Engineer: The target is antibiotic biosynthesis monooxygenase from an Actinomycetota bacterium: MAYFVFVRFKVRPGTINSFLPELEKAAKSTRTEVGCLQYEYAIDAADENAVILFEKYVDLAAFEVHRSMDYLKSFRSAVSELFDGEPLIIRGAQ

The starting minibinder is: MKKASKKKFKKLMKQAIKALSNMEGEQSEVEASFDEFDEFPDGYTRKEAKKIIKKILKEALKQ

Structure prediction before any mutation:
């Protein structure tokens, strides 16, 4: 069963250009995972300081492998101070 | 915002809505925090999650 993840990040005004390069770095690494089928993001059309991300994995186990990667820890460390509130995360099996 | 970026945003939002429509069971999971590893309580139902994602898309289409 495929496993999807939807995320909406909200970042502090003036930080989007610091945030997006870190997200792209994590995305490039994530796309090399054999179990990753999709990892795409876009700026929210209604809010220049919000970014939506859609992820898809072959199954839950593949998502759990993704969650364990050091580059995700690096991403979180690099961007946590930029957040304007907690990200919205919605995920589940299809 | 550039037209190409707006098109990608709409595509991804619609994919998320479709994924929720195909979801197994009635429950989704919500992570507590991206910068901490604490768990949230059990997440949104499928219906609630679709409502939230549709609201984000609806607000963006008004722009």
């Amino acid at each position: 069963m495929a496993y999807f993840v939807f995320v909406r990040f909200k970042v502090r005004p003036g930080t989007i250009n610091s945030f997006l390069p870190e997200l792209e770095k994590a995305a490039k690494s994530t796309r090399t995972e054999v179990g990753c089928l999709q990892y795409e993001y876009a700026i929210d059309a209604a809010d220049e300081n919000a970014v939506i991300l859609f992820e898809k994995y072959v199954d839950l186990a593949a998502f759990e492998v993704h969650r364990s990667m050091d580059y995700l820890k690096s991403f979180r460390s690099a961007v946590s101070e930029l957040f304007d509130g907690e990200p919205l995360i919605i995920r589940g099996a299809q | 915002m550039k037209k190409a970026s707006k098109k990608k945003f709409k595509k991804l939002m619609k994919q998320a809505i479709k994924a929720l429509s195909n979801m197994e069971g009635e429950q989704s999971e919500v992570e507590a925090s991206f910068d901490e590893f604490d768990e949230f309580p059990d997440g949104y139902t499928r219906k609630e999650a679709k409502k939230i994602i549709k609201k984000i898309l609806k607000e963006a289409l008004k722009q």

Analyst: All structures and binding effects here are computed, not measured.

Engineer: What do the binder mutations K11A and F40E do?

Analyst: Predicted binding is essentially unchanged, so the start remains our reference, the design to beat. K11, in helix 1, gives up a salt bridge with target E40, which appears dispensable. Binder loop position 40 has no lasting contact either way.

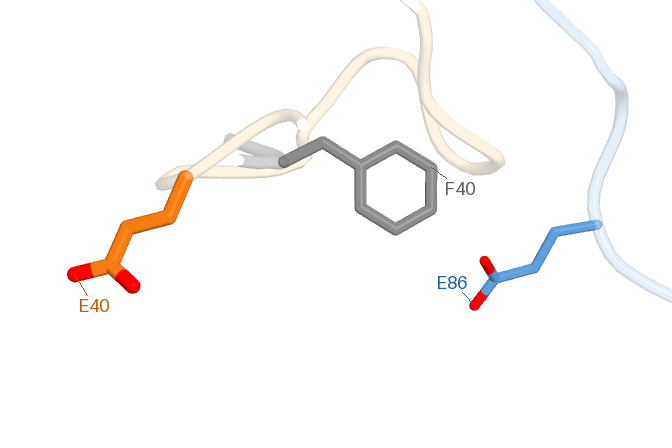
F40E near target E86, with the old side chain gray, the new one orange and target residues blue. Each close-up shows one of several predicted models, with close polar atoms joined by dashes; the description keeps to bonds found in a majority of the models.

Engineer: And L20K with D35I?

Analyst: Predicted affinity decreases sharply, and no reliable complex emerges. Binder L20 rests against target F4 in the reference, while D35 has no steady partner. Placing a charge beside that aromatic ring is the likelier cause.

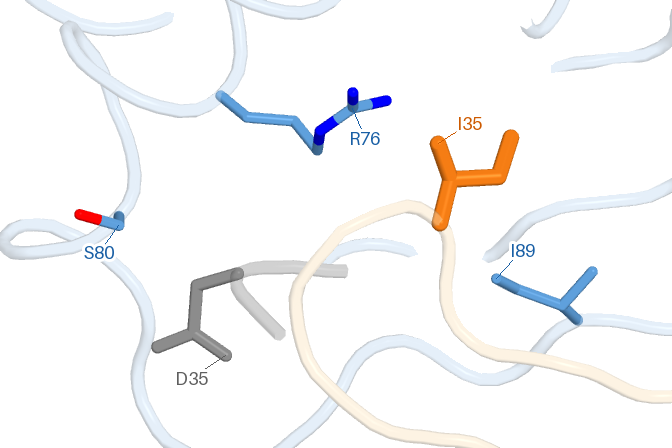
D35I overlaid on the reference pose, with target R76, S80 and I89.

Engineer: What about E29S and I53Q?

Analyst: This design is predicted to bind worse, and its pose shifts. Binder position 29 trades its salt bridge and backbone hydrogen bond with target R91 for a backbone bond to A93. In helix 2, I53 contacts target F6 and I90, whereas polar glutamine keeps only I90. Either loss could matter.

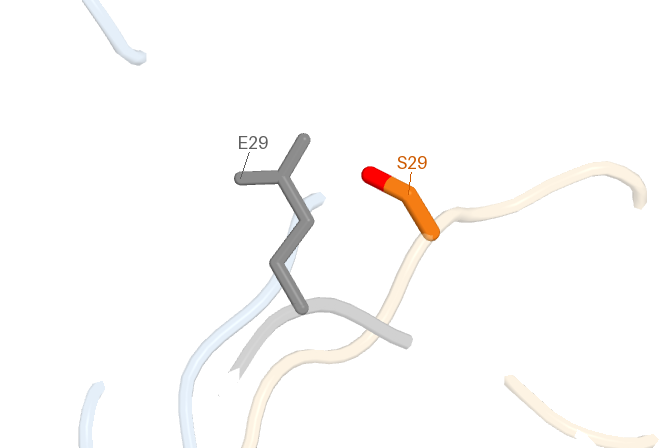
E29S, with the old binder overlaid on the new pose.

Engineer: K11P with A49V?

Analyst: Predicted binding is greatly reduced, with no dependable pose. Alanine is tolerated at 11, so the lost salt bridge seems insufficient to explain this. Proline may disrupt helix 1, or valine may crowd target I90, where binder A49 sits.

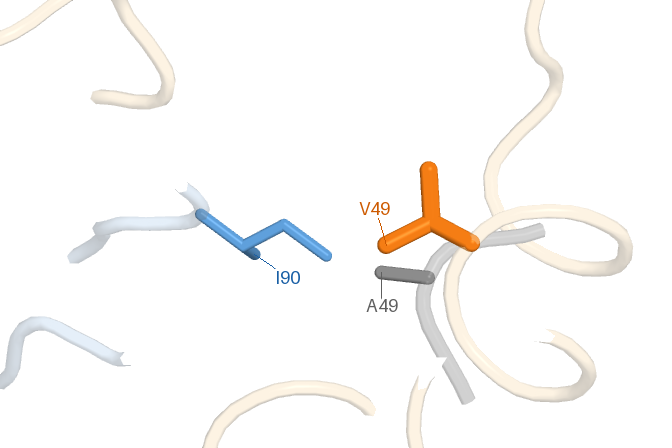
A49V beside target I90.

Engineer: How do A32W and D35S fare?

Analyst: Expected affinity stays about level. Both loop positions remain peripheral: tryptophan only grazes target E86, P87 and I89, and serine brushes target R76. A large hydrophobic residue generally offers little unless it becomes buried.

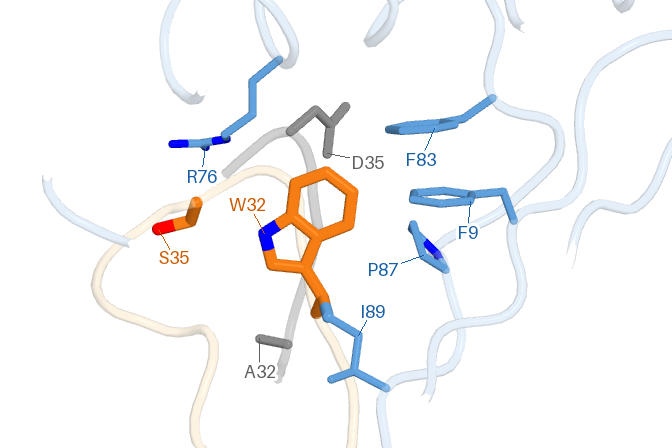
A32W and D35S near target R76, P87 and I89, with the old binder overlaid on the new pose.

Engineer: And F9V with L20I?

Analyst: Predicted binding is about the same. Valine loosens binder F9's hold on target D44, A45 and I52, while I20 keeps target F4 and adds I90. The effects may offset each other, or both may be small.

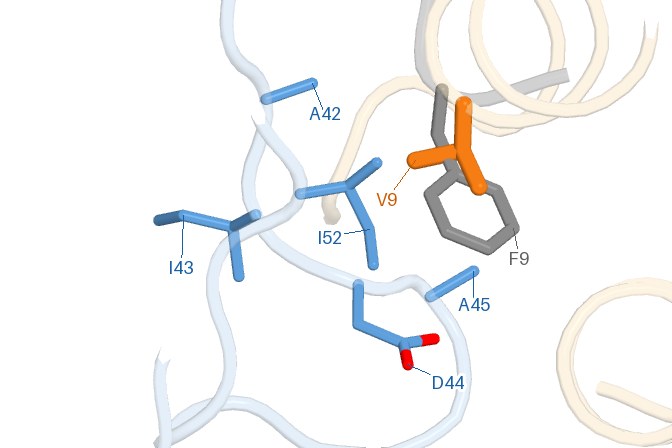
F9V with target A42, I43, D44, A45 and I52.

Engineer: What follows from A19S and E29D?

Analyst: They are expected to reduce affinity severely, leaving the binder's placement uncertain. Binder A19 lies against target F4, F54 and Q94, a largely aromatic setting that may disfavor a hydroxyl. The shorter aspartate might also reach target R91 less well.

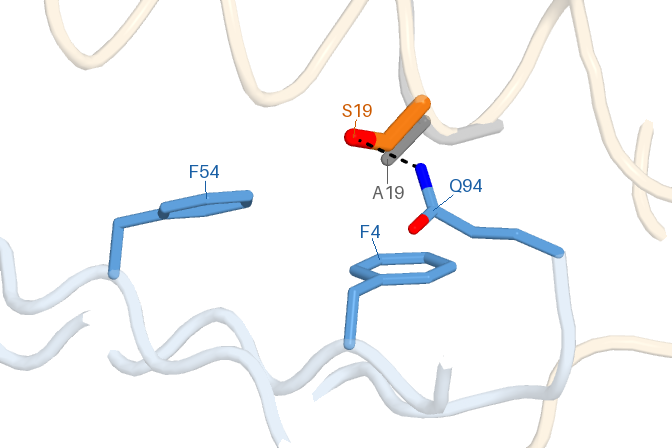
A19S among target F4, F54 and Q94.

Engineer: M23T and A60F?

Analyst: Predicted affinity hardly moves, although the pose does. Binder position 23 loses target F4, and position 60 keeps target A45 but not A46. Binder E24 and E29 lose backbone hydrogen bonds, while R46 gains a bond to the backbone of target A93, perhaps compensating.

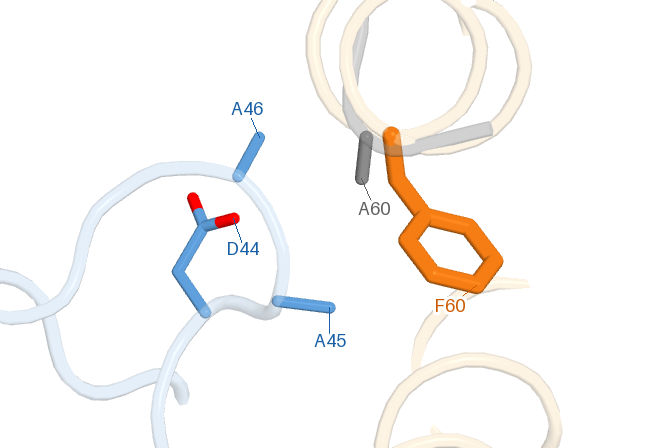
A60F beside target D44, A45 and A46.

Engineer: What about A19V with E31Q?

Analyst: The design is predicted to bind about equally well. Valine retains alanine's partners, suggesting room for a slightly larger nonpolar group. Binder position 31 exchanges a salt bridge with target R67 for hydrogen bonds with R91.

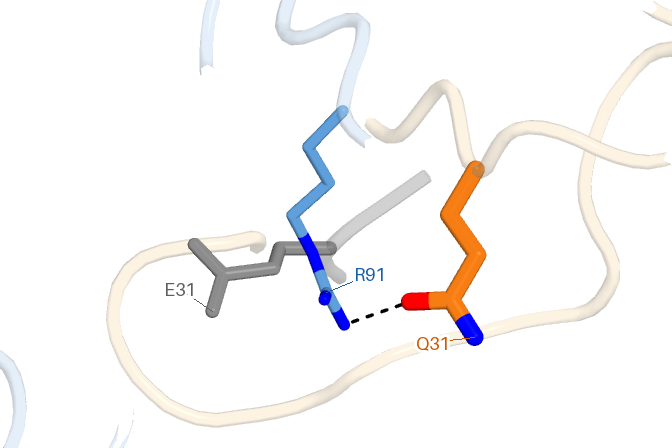
E31Q and target R91, with the old binder overlaid on the new pose.

Engineer: And A32R with A60G?

Analyst: Predicted binding is improved, and both mutations enter the reference. Their own contacts do not explain it: R32 only skims target I89, and G60 touches target A45 and A46 less than alanine does. Elsewhere, binder M23, V30 and Q63 gain contacts with target G92, I90 and A45, respectively. That resettling may help, despite lost backbone hydrogen bonds.

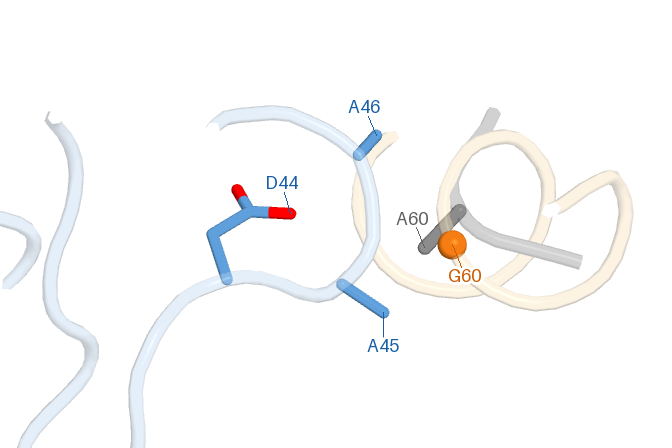
A60G beside target D44, A45 and A46.

Engineer: From there, what do L12E and E24D do?

Analyst: Predicted affinity falls steeply, with no trustworthy pose. Binder L12 nestles against target E40, Y41, I52 and F54, so glutamate would probably bury a charge beside another acid. Binder E24, lacking a stable contact in this reference, is less suspect.

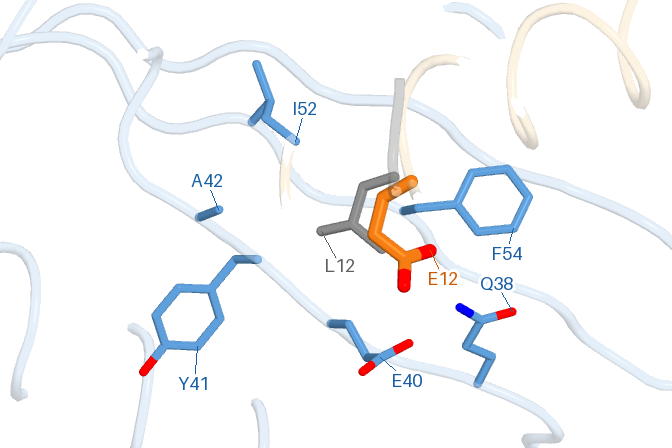
L12E overlaid on the reference pose, with target E40, Y41, I52 and F54.

Engineer: Y44Q and E59D?

Analyst: Predicted binding is effectively unchanged. Binder Y44 loses its contact with target L88, apparently at little cost, and either acid at 59 merely brushes target A46.

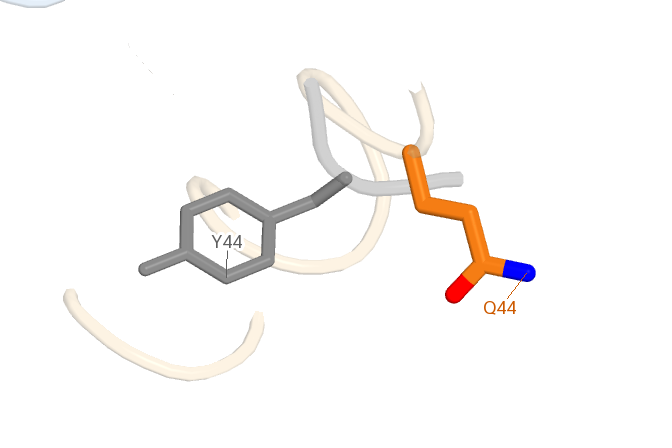
Y44Q, with the old binder overlaid on the new pose.

Engineer: How about E31R with E36L?

Analyst: Expected affinity holds steady. Reversing the charge at 31 removes the salt bridge it makes with target R91 in this reference. Binder L36 gains packing and a backbone hydrogen bond with target R76, possibly balancing that loss.

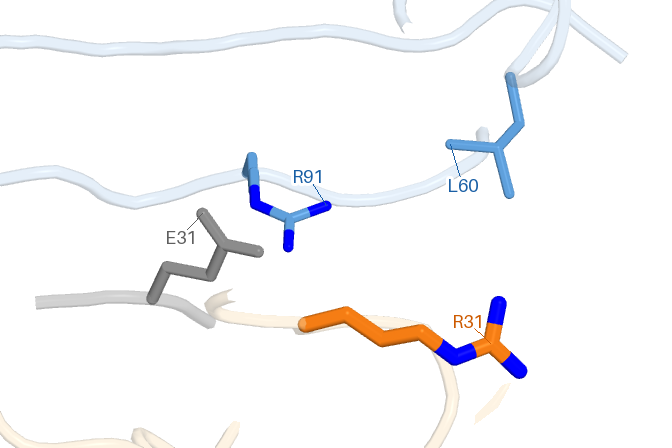
E31R near target L60 and R91, with the old binder overlaid on the new pose.

Engineer: And M13Y with F34L?

Analyst: This pair is predicted to bind much worse. Tyrosine keeps methionine's contacts with target F6 and I52 and adds a hydrogen bond to D44. Binder position 34 moves from target F83 and P87 to target F9 and R76. Binder V30 and I56 lose target I90 and F6, respectively, so tyrosine's bulk may disturb nearby packing, though the cause is not isolated.

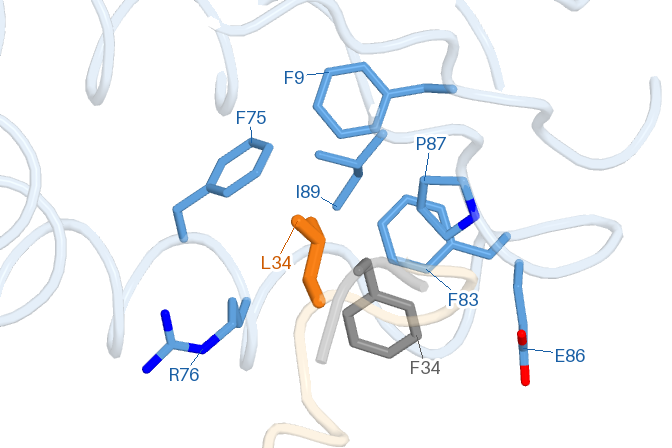
F34L with target F9, R76, F83 and P87.

Engineer: What about L12F and Y44V?

Analyst: Predicted binding is strongly reduced, and no convincing complex forms. Since binder position 44 tolerates glutamine, suspicion falls on F12, whose rigid ring may not fit leucine's space by target I52 and F54.

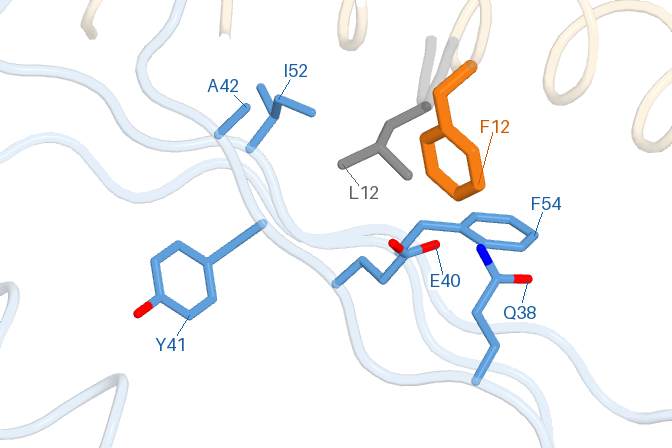
L12F overlaid on the reference pose, with target E40, Y41, I52 and F54.

Engineer: F34N with I53L?

Analyst: Predicted affinity increases, making this the reference. Binder L53 meets target F6 and I90, as isoleucine does, while N34 leaves target F83 and P87 and only grazes R67. Leucine may fit better, or the loop may benefit from release; the contacts do not settle which.

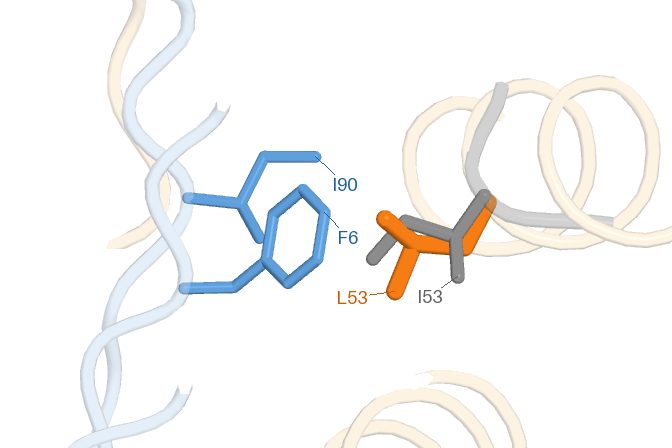
I53L against target F6 and I90.

Engineer: And Q15A with G60V?

Analyst: They are expected to reduce affinity greatly. Binder A15 still touches target F54 but loses glutamine's hydrogen bond to Q38. V60 sits closer against target A45 and A46, while binder K8, I56 and Q63 lose contacts. Because position 60 accepts phenylalanine in an earlier design, the missing hydrogen bond seems the likelier cause.

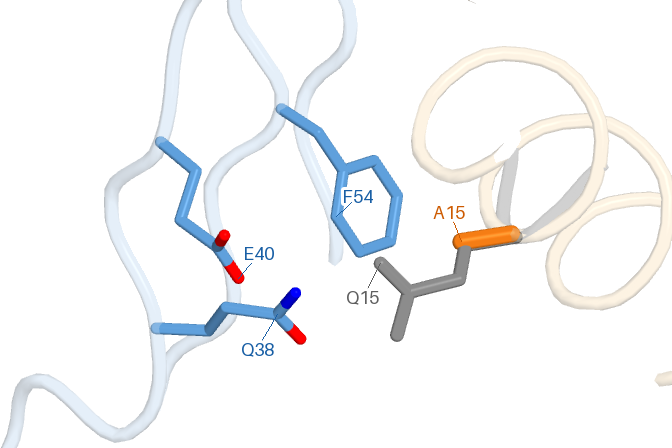
Q15A with target Q38, E40 and F54.

Engineer: Which design is best overall?

Analyst: The one carrying A32R, F34N, I53L and A60G, predicted with a confident interface to bind far better than the start: MKKASKKKFKKLMKQAIKALSNMEGEQSEVERSNDEFDEFPDGYTRKEAKKILKKILKEGLKQ

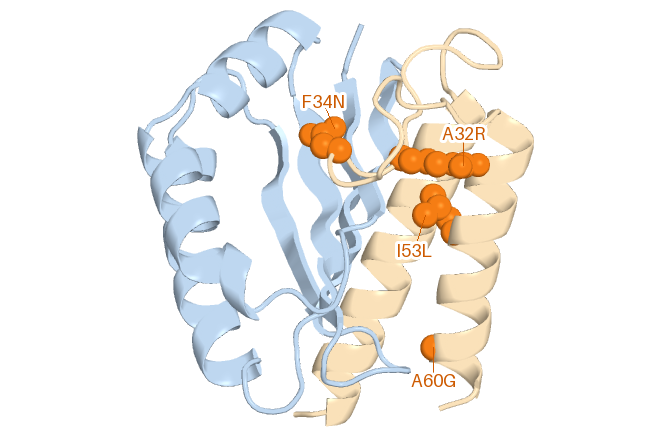
The final complex, with the target pale blue, the binder pale orange and side chains that differ from the start as orange spheres.

Engineer: What does this target want from a binder?

Analyst: The predictions favor closely fitted nonpolar side chains over the target's strands, especially F4, F6, I52, F54 and I90. Binder helix 1 supplies L12, M13, A16, A19 and L20, and helix 2 adds A49, L53 and I56. Around them, binder Q15 hydrogen-bonds to target Q38, and K8 to the backbone of target Y41. The salt bridges from binder K11 and E31 appear replaceable, as do several loop side chains.

Because the mutations come in pairs, single-position lessons remain inferences. The predictions favor keeping leucine at 12, methionine at 13, glutamine at 15, a small nonpolar residue at 19, and aliphatic residues at 20 and 53. They argue against charged or polar replacements in the hydrophobic patch, aromatic bulk at 12 or 13, crowding at 49, and proline within helix 1.